User: The target is the glycine cleavage system H protein from Legionella pneumophila.

Target sequence: MNDLKFTTTHEWLREDEEEVTVGITDHAQELLGDMVFVELPEIGDEVSAGQELGVVESVKAASDFYAPISGVVTAVNEAVGKNPALVNHDPYHEGWLVKLKPSHPDEIKSLLSDEQYQNEIAEEN

Starting nanobody: QVQLVESGGGLVQAGGSLRLSCAASGFFIRHRAMGWYRQAPGKQRELVAAILSDGSTAYGDSVKGRFTISRGNAKNTVYLQMNSLSVEDTAVYYCARRHERLELEEVVLNAAYWGQGTQVTVSS

The predicted pose of the binder on its target:
Amino acid sequence: MNDLKFTTTHEWLREDEEEVTVGITDHAQELLGDMVFVELPEIGDEVSAGQELGVVESVKAASDFYAPISGVVTAVNEAVGKNPALVNHDPYHEGWLVKLKPSHPDEIKSLLSDEQYQNEIAEEN
Amino acid sequence: QVQLVESGGGLVQAGGSLRLSCAASGFFIRHRAMGWYRQAPGKQRELVAAILSDGSTAYGDSVKGRFTISRGNAKNTVYLQMNSLSVEDTAVYYCARRHERLELEEVVLNAAYWGQGTQVTVSS
């Protein structure tokens, strides 16, 4: 179940056959606080690794979130658009944000493992 | 990498018009709250116009009815059409990314992005 990959900018990525699912980590939602708005891309948008996919905004803070890999947007989570609190309450499941079809699947190999990500955020403390 | 580049400034006579452009790269403007700001010598930077993710717009009181903000999604560019210009409109004009619910000066994990500015000079 924890086959997630991570970025240093607090995105997670889950592989699922021909596409990947992207969201923000539990650590990121704790830093931001209660979500009130999410800005999501459009289906069909082409993105490069590191390009902005959208914005999450809480009552006190905001953050861009970025594409972990290059690809084309195949889905956006409309439920989070209507209920941003899903990002707080269930960041790894119902709180997903975007699905991509990878343009360069090998980019996934460069992402952080769960252990590497946990080490990364522990050093930021 | 996110960049904003303004253009279209220059010298214009009072009563004239200019159209400013702000070309964006590294993100899509289509869903992004964007704004135009200006700063005259010796004054604080002030909001001129904003366009939100839903396309709604807001204007500073001194420019209402004369200026129009819009976006060109095909060119990933934000525009400011400035009509009926007066000497008081002389300033450096800046394009910026905005947050939907927060002001630019709120807490941001990633920095707000400004362009370099373009000079508008209105002669009498």
């Amino acid at each position: 179940m924890n086959d997630l990959k991570f970025t240093t900018t607090h995105e997670w990525l889950r592989e699922d056959e021909e596409e990947v699912t992207v969201g923000i980590t539990d650590h990121a939602q704790e830093l931001l606080g209660d979500m009130v708005f999410v800005e999501l891309p459009e289906i069909g948008d082409e993105v490069s690794a590191g390009q902005e996919l959208g914005v999450v905004e809480s009552v006190k803070a905001a953050s861009d979130f970025y594409a972990p890999i290059s690809g084309v947007v195949t889905a956006v989570n409309e439920a989070v658009g209507k209920n941003p609190a899903l990002v707080n309450h269930d960041p790894y499941h119902e709180g997903w944000l975007v699905k991509l079809k990878p343009s360069h699947p090998d980019e996934i190999k460069s992402l952080l493992s769960d252990e590497q990500y946990q080490n990364e955020i522990a050093e930021e403390n | 990498q996110v960049q904003l580049v303004e253009s279209g400034g220059g010298l214009v006579q009072a009563g004239g018009s200019l159209r400013l452009s702000c070309a964006a790269s590294g993100f899509f403007i289509r869903h992004r709250a964007m704004g135009w700001y200006r700063q005259a010598p010796g004054k604080q930077r002030e909001l001129v116009a904003a366009i939100l993710s839903d396309g709604s717009t807001a204007y500073g009181d001194s420019v209402k009815g004369r200026f129009t903000i819009s976006r060109g999604n095909a060119k990933n560019t934000v525009y400011l059409q400035m009509n009926s210009l007066s000497v008081e409109d002389t300033a450096v004009y800046y394009c910026a990314r905005r947050h939907e619910r927060l002001e630019l000066e709120e807490v941001v994990l990633n920095a707000a992005y400004w362009g370099q500015g373009t000079q508008v000079t209105v002669s009498s």

Advisor: All structures and binding effects here are predictions rather than measurements, and they may be mistaken.

User: Numbering sequentially along each chain, what do the binder substitutions H31→M and R32→K do?

Advisor: The candidate ranks just as poorly as the start. CDR1 gains a flexible hydrophobic side chain and keeps a positive charge, but neither design has a reliable placement on the target.

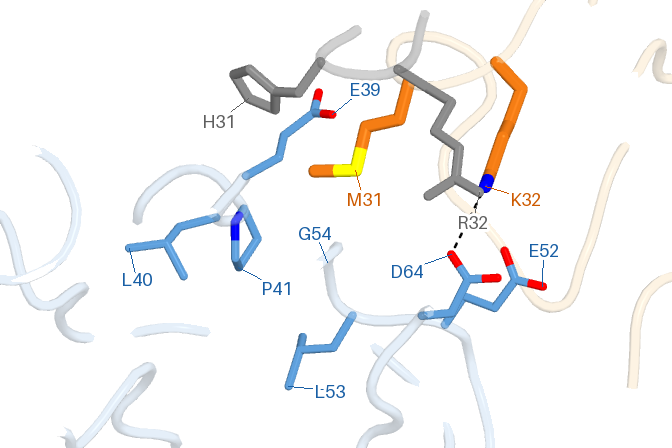
H31→M and R32→K, with old side chains gray, new ones orange, and target residues including E39, P41, E52 and D64 blue. The close-ups each come from a single predicted structure, whose polar contacts are dashed; some don't hold up in repeat predictions, and the text doesn't count them.

User: What about H31→M with H99→P and A112→D?

Advisor: The ranking is unchanged. Adding a rigid proline and an acid to CDR3, alongside the CDR1 methionine, still yields no well-defined complex.

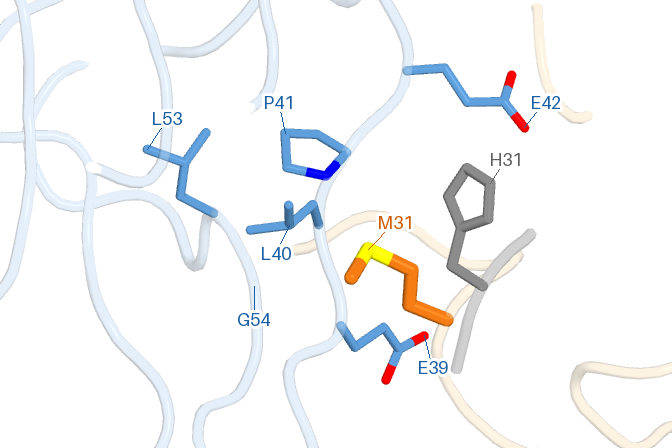
H31→M with target residues including E39, L40 and P41.

User: And L102→A, L109→E and N110→D?

Advisor: This comes out level with the start in the prediction. CDR3 becomes less hydrophobic and more acidic, and its position on the target remains uncertain.

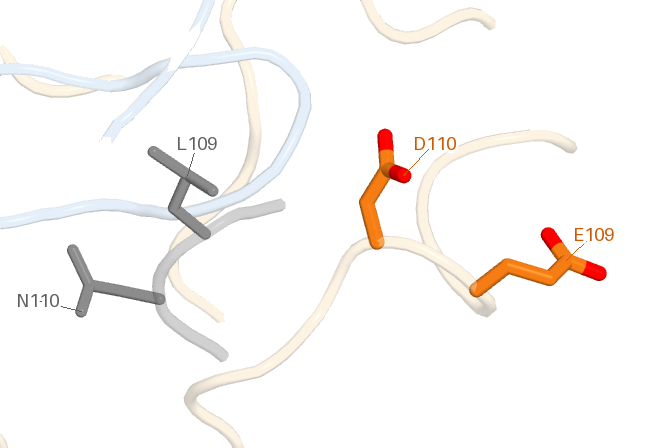
L109→E and N110→D, with the old binder overlaid on the new pose and no target residue nearby.

User: How do G26→S and E100→I fare?

Advisor: They are no better by the score. Replacing a flexible CDR1 glycine and making a CDR3 acid hydrophobic gives no dependable contacts to interpret.

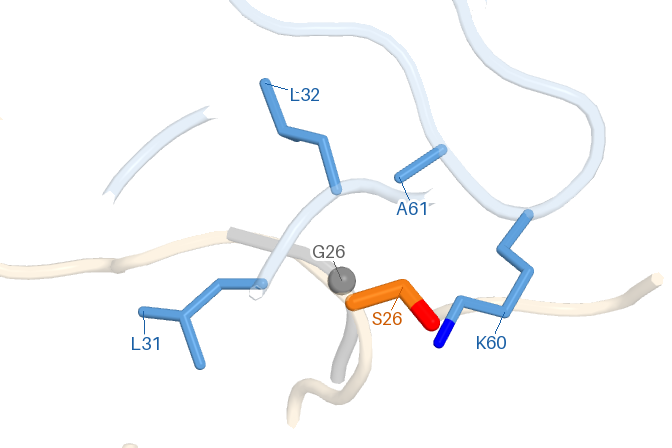
G26→S in an overlay with target L31, L32, K60 and A61.

User: What happens with H31→N, E100→P and L109→E?

Advisor: The candidate ranks equally poorly. A small amide in CDR1, with a proline and a relocated negative charge in CDR3, leaves the docking unresolved.

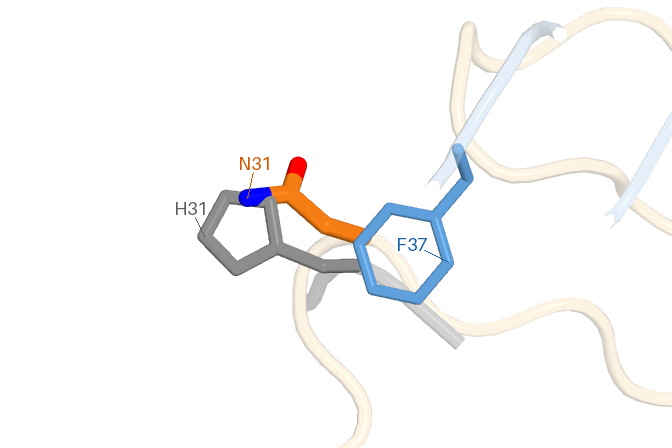
H31→N in an overlay with target F37.

User: What about F27→K and R101→L?

Advisor: The prediction is again a tie. Positive charge moves from CDR3 to CDR1, trading places with a hydrophobic side chain, but no convincing interface emerges.

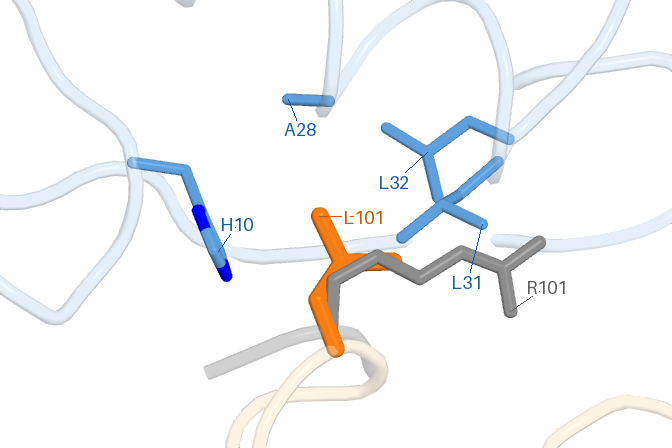
R101→L in an overlay with target H10, A28, L31 and L32.

User: And F28→Y, S53→I and H99→K?

Advisor: These rank no better either, so the start remains the current lead. A hydroxyl in CDR1, hydrophobic bulk in CDR2 and a positive charge in CDR3 do not settle the binder anywhere.

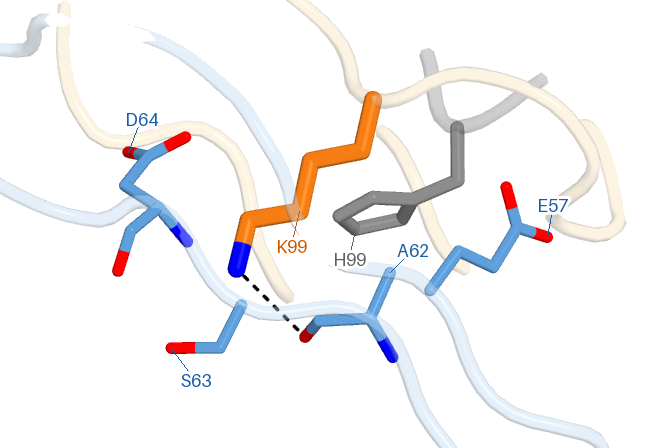
H99→K with target E57, A62, S63 and D64.

User: What do H31→M, R32→K and E100→T do together?

Advisor: The modelled interaction gets stronger, and this becomes the current lead. The binder now has a defined position: M31 rests against target E39, L40, P41 and G54, while K32 forms salt bridges with target E52 and D64. T100 only grazes target A62.

The same CDR1 pair makes no difference alone, so E100→T is decisive in this background. Removing a negative charge plausibly eases repulsion from this acidic surface. The candidates with E100→I and E100→P also remove it without benefit, so threonine itself or the accompanying substitutions probably matter too.

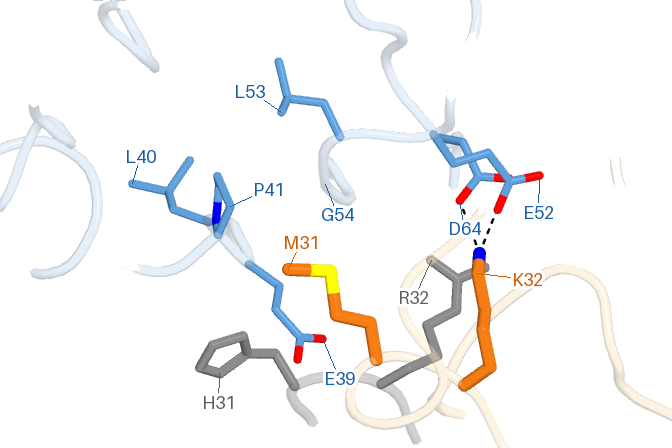
H31→M and R32→K with target residues including E39, P41, E52 and D64.

User: From there, what about G26→F, F28→H and R101→I?

Advisor: The candidate ranks worse and is dropped. In the current lead, G26 makes a backbone-to-backbone hydrogen bond with target E52, F28 lies against target D45 and V47, and R101 brushes target E57. After the substitutions, the placement becomes unreliable. Phenylalanine may distort the backbone at 26, or histidine may suit the target's valine less well, but the effects cannot be separated.

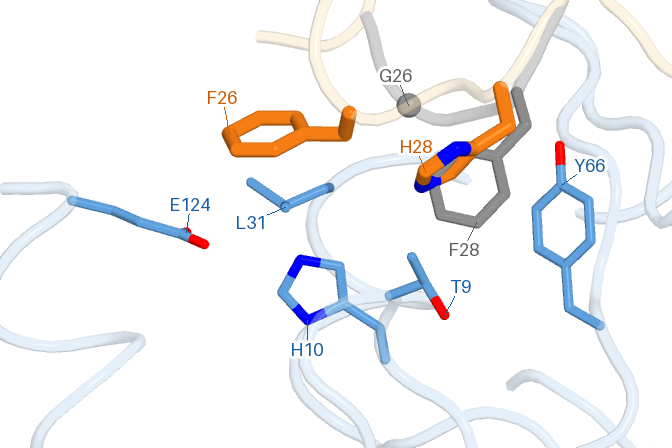
G26→F and F28→H in an overlay with target T9, H10, L31, Y66 and E124.

User: How about H99→K and L102→D?

Advisor: This pair is predicted to strengthen binding and is carried forward. H99 lightly touches target D64, whereas K99 has no stable partner. Position 102 exchanges a glancing contact with target E57 for equally faint ones with target A61 and A62. Elsewhere, M31 loses its packing against target L40 and G54.

The substituted residues' contacts do not explain the gain. It may be indirect, since T100 now sits against target A62 and D64 and hydrogen bonds to the latter.

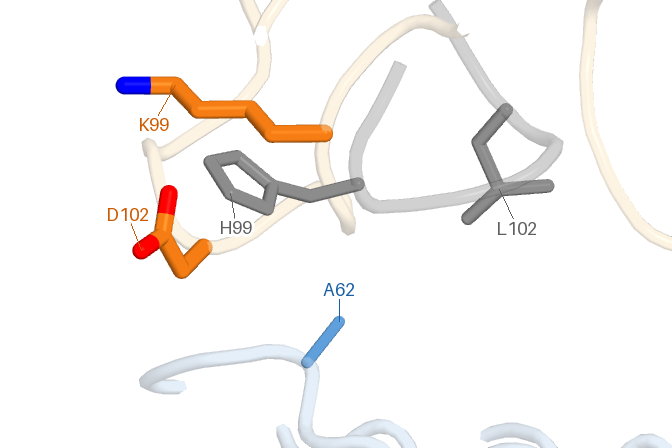
H99→K and L102→D in an overlay with target A62.

User: What comes of K99→P, E106→Y and A112→D?

Advisor: The candidate comes out slightly behind in the prediction, so the current lead stays. None of these CDR3 positions holds a steady contact before or after. Binder F28 gains packing against target P41 and L53, and M31 regains target L40, so the contacts leave the small decline unexplained.

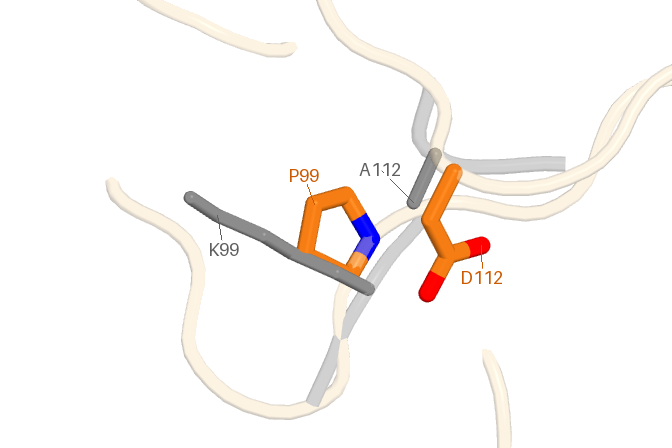
K99→P and A112→D, with no target residue close enough to draw.

User: And K99→P with E103→R?

Advisor: That is far inferior by the score and is not kept. Neither K99 nor E103 steadily touches the target, yet the binder loses its defined placement. A backbone constraint combined with a charge reversal may reshape CDR3, though the contacts offer no direct explanation.

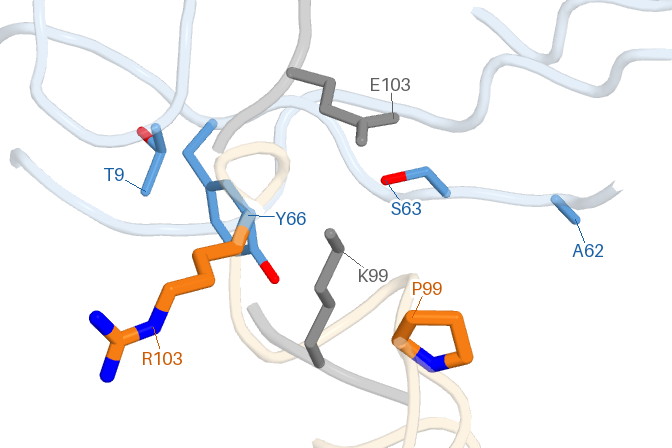
K99→P and E103→R in an overlay with target T9, A62, S63 and Y66.

User: What about K32→F, T100→K and L104→M?

Advisor: The modelled interaction gets much weaker, and the current lead stands. In that lead, K32 pairs with target E52 and D64, T100 hydrogen bonds to target D64, and L104 leans on target K60. The candidate has no trustworthy pose. Phenylalanine cannot form salt bridges, and lysine may be too long for threonine's place, so either could contribute.

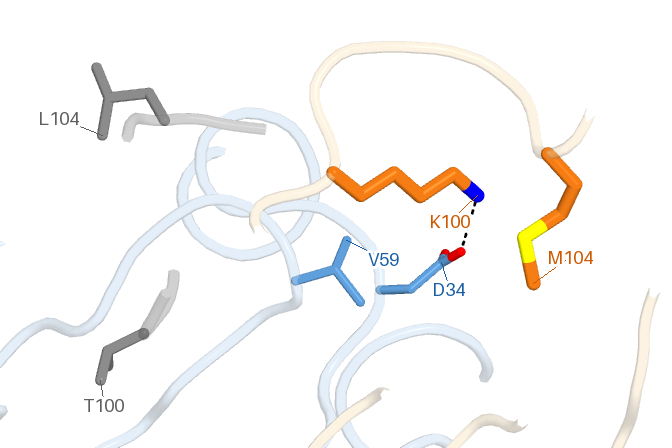
T100→K and L104→M in an overlay with target D34 and V59.

User: How do R98→G, K99→P and V107→Y fare?

Advisor: They come out far ahead in the prediction and all enter the current lead. None of these positions has a lasting target contact before or after, which suggests an effect on loop shape. Glycine permits unusual backbone angles and proline restricts them, possibly presenting their neighbors better. Consistent with that, T100 now also packs against target V55 and S63, although L104 leaves target K60.

K99→P also appears in candidates that rank worse, so it cannot take the credit alone.

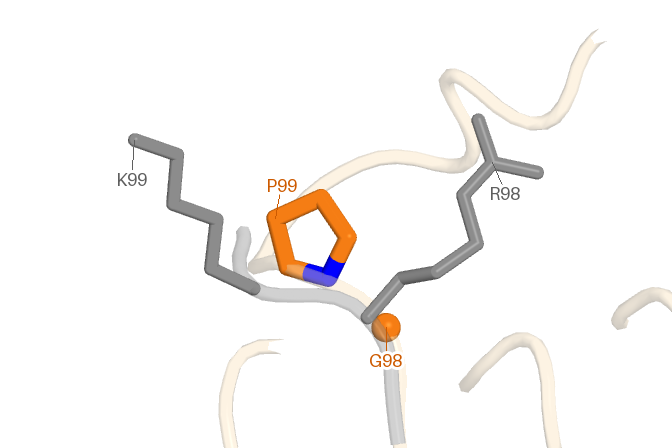
R98→G and K99→P, with no target residue close enough to draw.

User: What do M31→L, K32→R and T100→P do?

Advisor: They are predicted to weaken binding greatly and are discarded. The current lead has M31 against target E39 and P41, K32 bridging target E52 and D64, and T100 hydrogen bonded to that same aspartate. With all of them replaced, the docking becomes uncertain. Leucine branches where methionine does not, arginine is bulkier than lysine, and proline lacks a hydroxyl; any of these may spoil the fit.

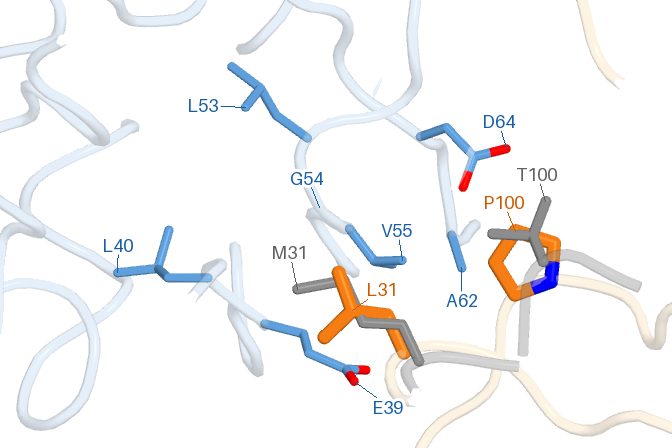
M31→L and T100→P with target residues including E39, V55, A62 and D64.

User: And F28→L, K32→R and L104→S?

Advisor: This ranks far worse, leaving the current lead in place. L28 still meets target D45 and V47, and R32 keeps the salt bridges to target E52 and D64 while adding target E39. Position 104 has no stable contact either way. However, T100 loses its packing against target A62 and S63. The larger arginine might displace CDR3, or leucine might replace the aromatic ring poorly. An added salt bridge does not ensure a better prediction.

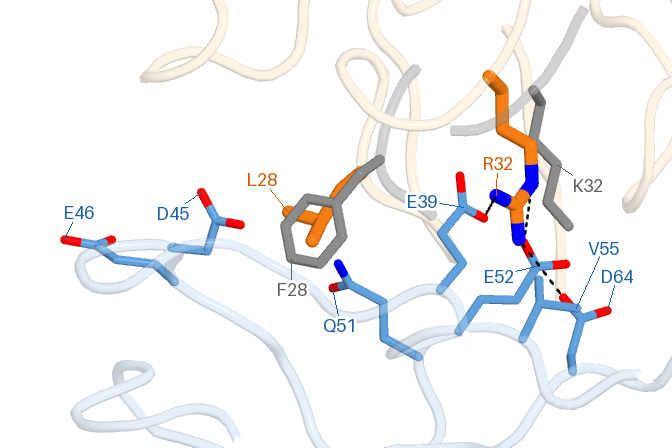
F28→L and K32→R with target residues including E39, D45, E52 and D64.

User: What about just K32→R and T100→P?

Advisor: The pair falls far behind in the prediction and is not adopted. R32 preserves the salt bridges to target E52 and D64. P100 still meets target V55 and A62, but loses target S63 and D64, including the hydrogen bond, which proline cannot donate. Binder M31 also loses target P41, and R101 loses target F37. The missing hydrogen bond is a plausible cause, but arginine's share is not isolated.

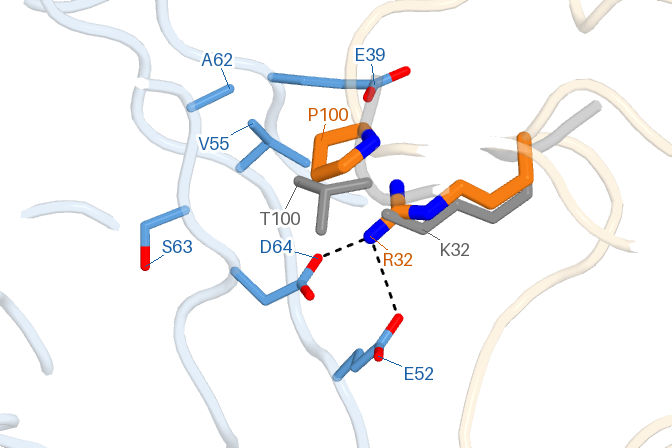
K32→R and T100→P with target residues including E52, V55, A62 and D64.

User: What happens with R30→I and M31→Y?

Advisor: The modelled interaction gets far weaker, so the current lead is retained. R30 forms salt bridges with target E42 and D45, and M31 fits against target E39 and P41, whereas the candidate has no reliable placement. Isoleucine removes the complementary charge, and tyrosine may be too bulky for methionine's spot. Either or both could be responsible.

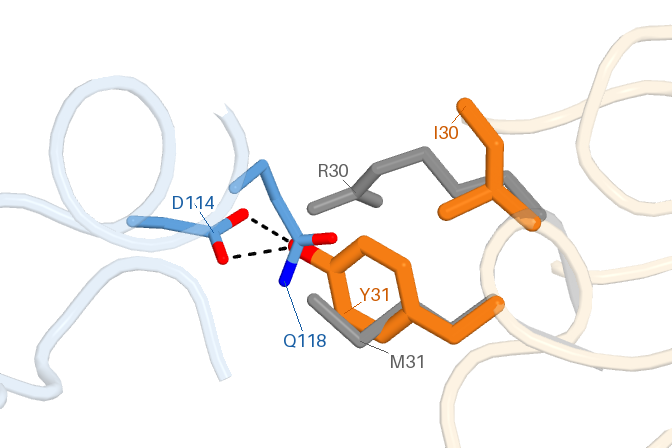
R30→I and M31→Y in an overlay with target D114 and Q118.

User: Which design is best overall?

Advisor: The current lead, which carries H31→M, R32→K, R98→G, H99→P, E100→T, L102→D and V107→Y. It ranks far better than the start, and its interface is predicted with moderate confidence.

Final sequence: QVQLVESGGGLVQAGGSLRLSCAASGFFIRMKAMGWYRQAPGKQRELVAAILSDGSTAYGDSVKGRFTISRGNAKNTVYLQMNSLSVEDTAVYYCARGPTRDELEEYVLNAAYWGQGTQVTVSS

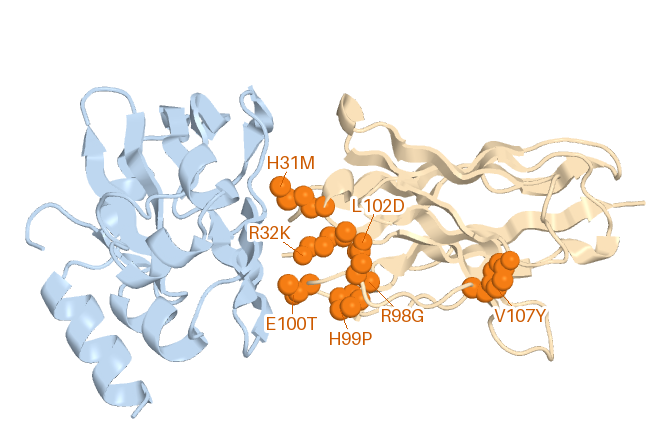
The whole final complex, with the target pale blue, the binder pale orange, and side chains that differ from the start as orange spheres.

User: What does this target want from a binder?

Advisor: The predictions favor positive charges placed against an acidic patch of strands and loops. Binder R30 pairs with target E42 and D45, K32 with target E52 and D64, R97 with target E52, and R101 with target E57.

Around those charges, they favor close packing: aromatic F27 against target E52, aromatic F28 against target D45 and V47, flexible M31 against target E39 and P41, and the long R101 side chain across target F37, V55 and A62. Small binder residues supply hydrogen bonds, G26 to the backbone of target E52 and T100 to target D64. The CDR3 combination of G98, P99 and Y107 is also favored, probably through loop shape.

They argue against glutamate at binder position 100, and against combinations that put lysine or proline there, remove the charge at 30 or 32, or replace F28 or M31. Even the conservative K32→R appears only in candidates that rank far worse. Because these substitutions come in groups, the warnings apply most firmly to the combinations.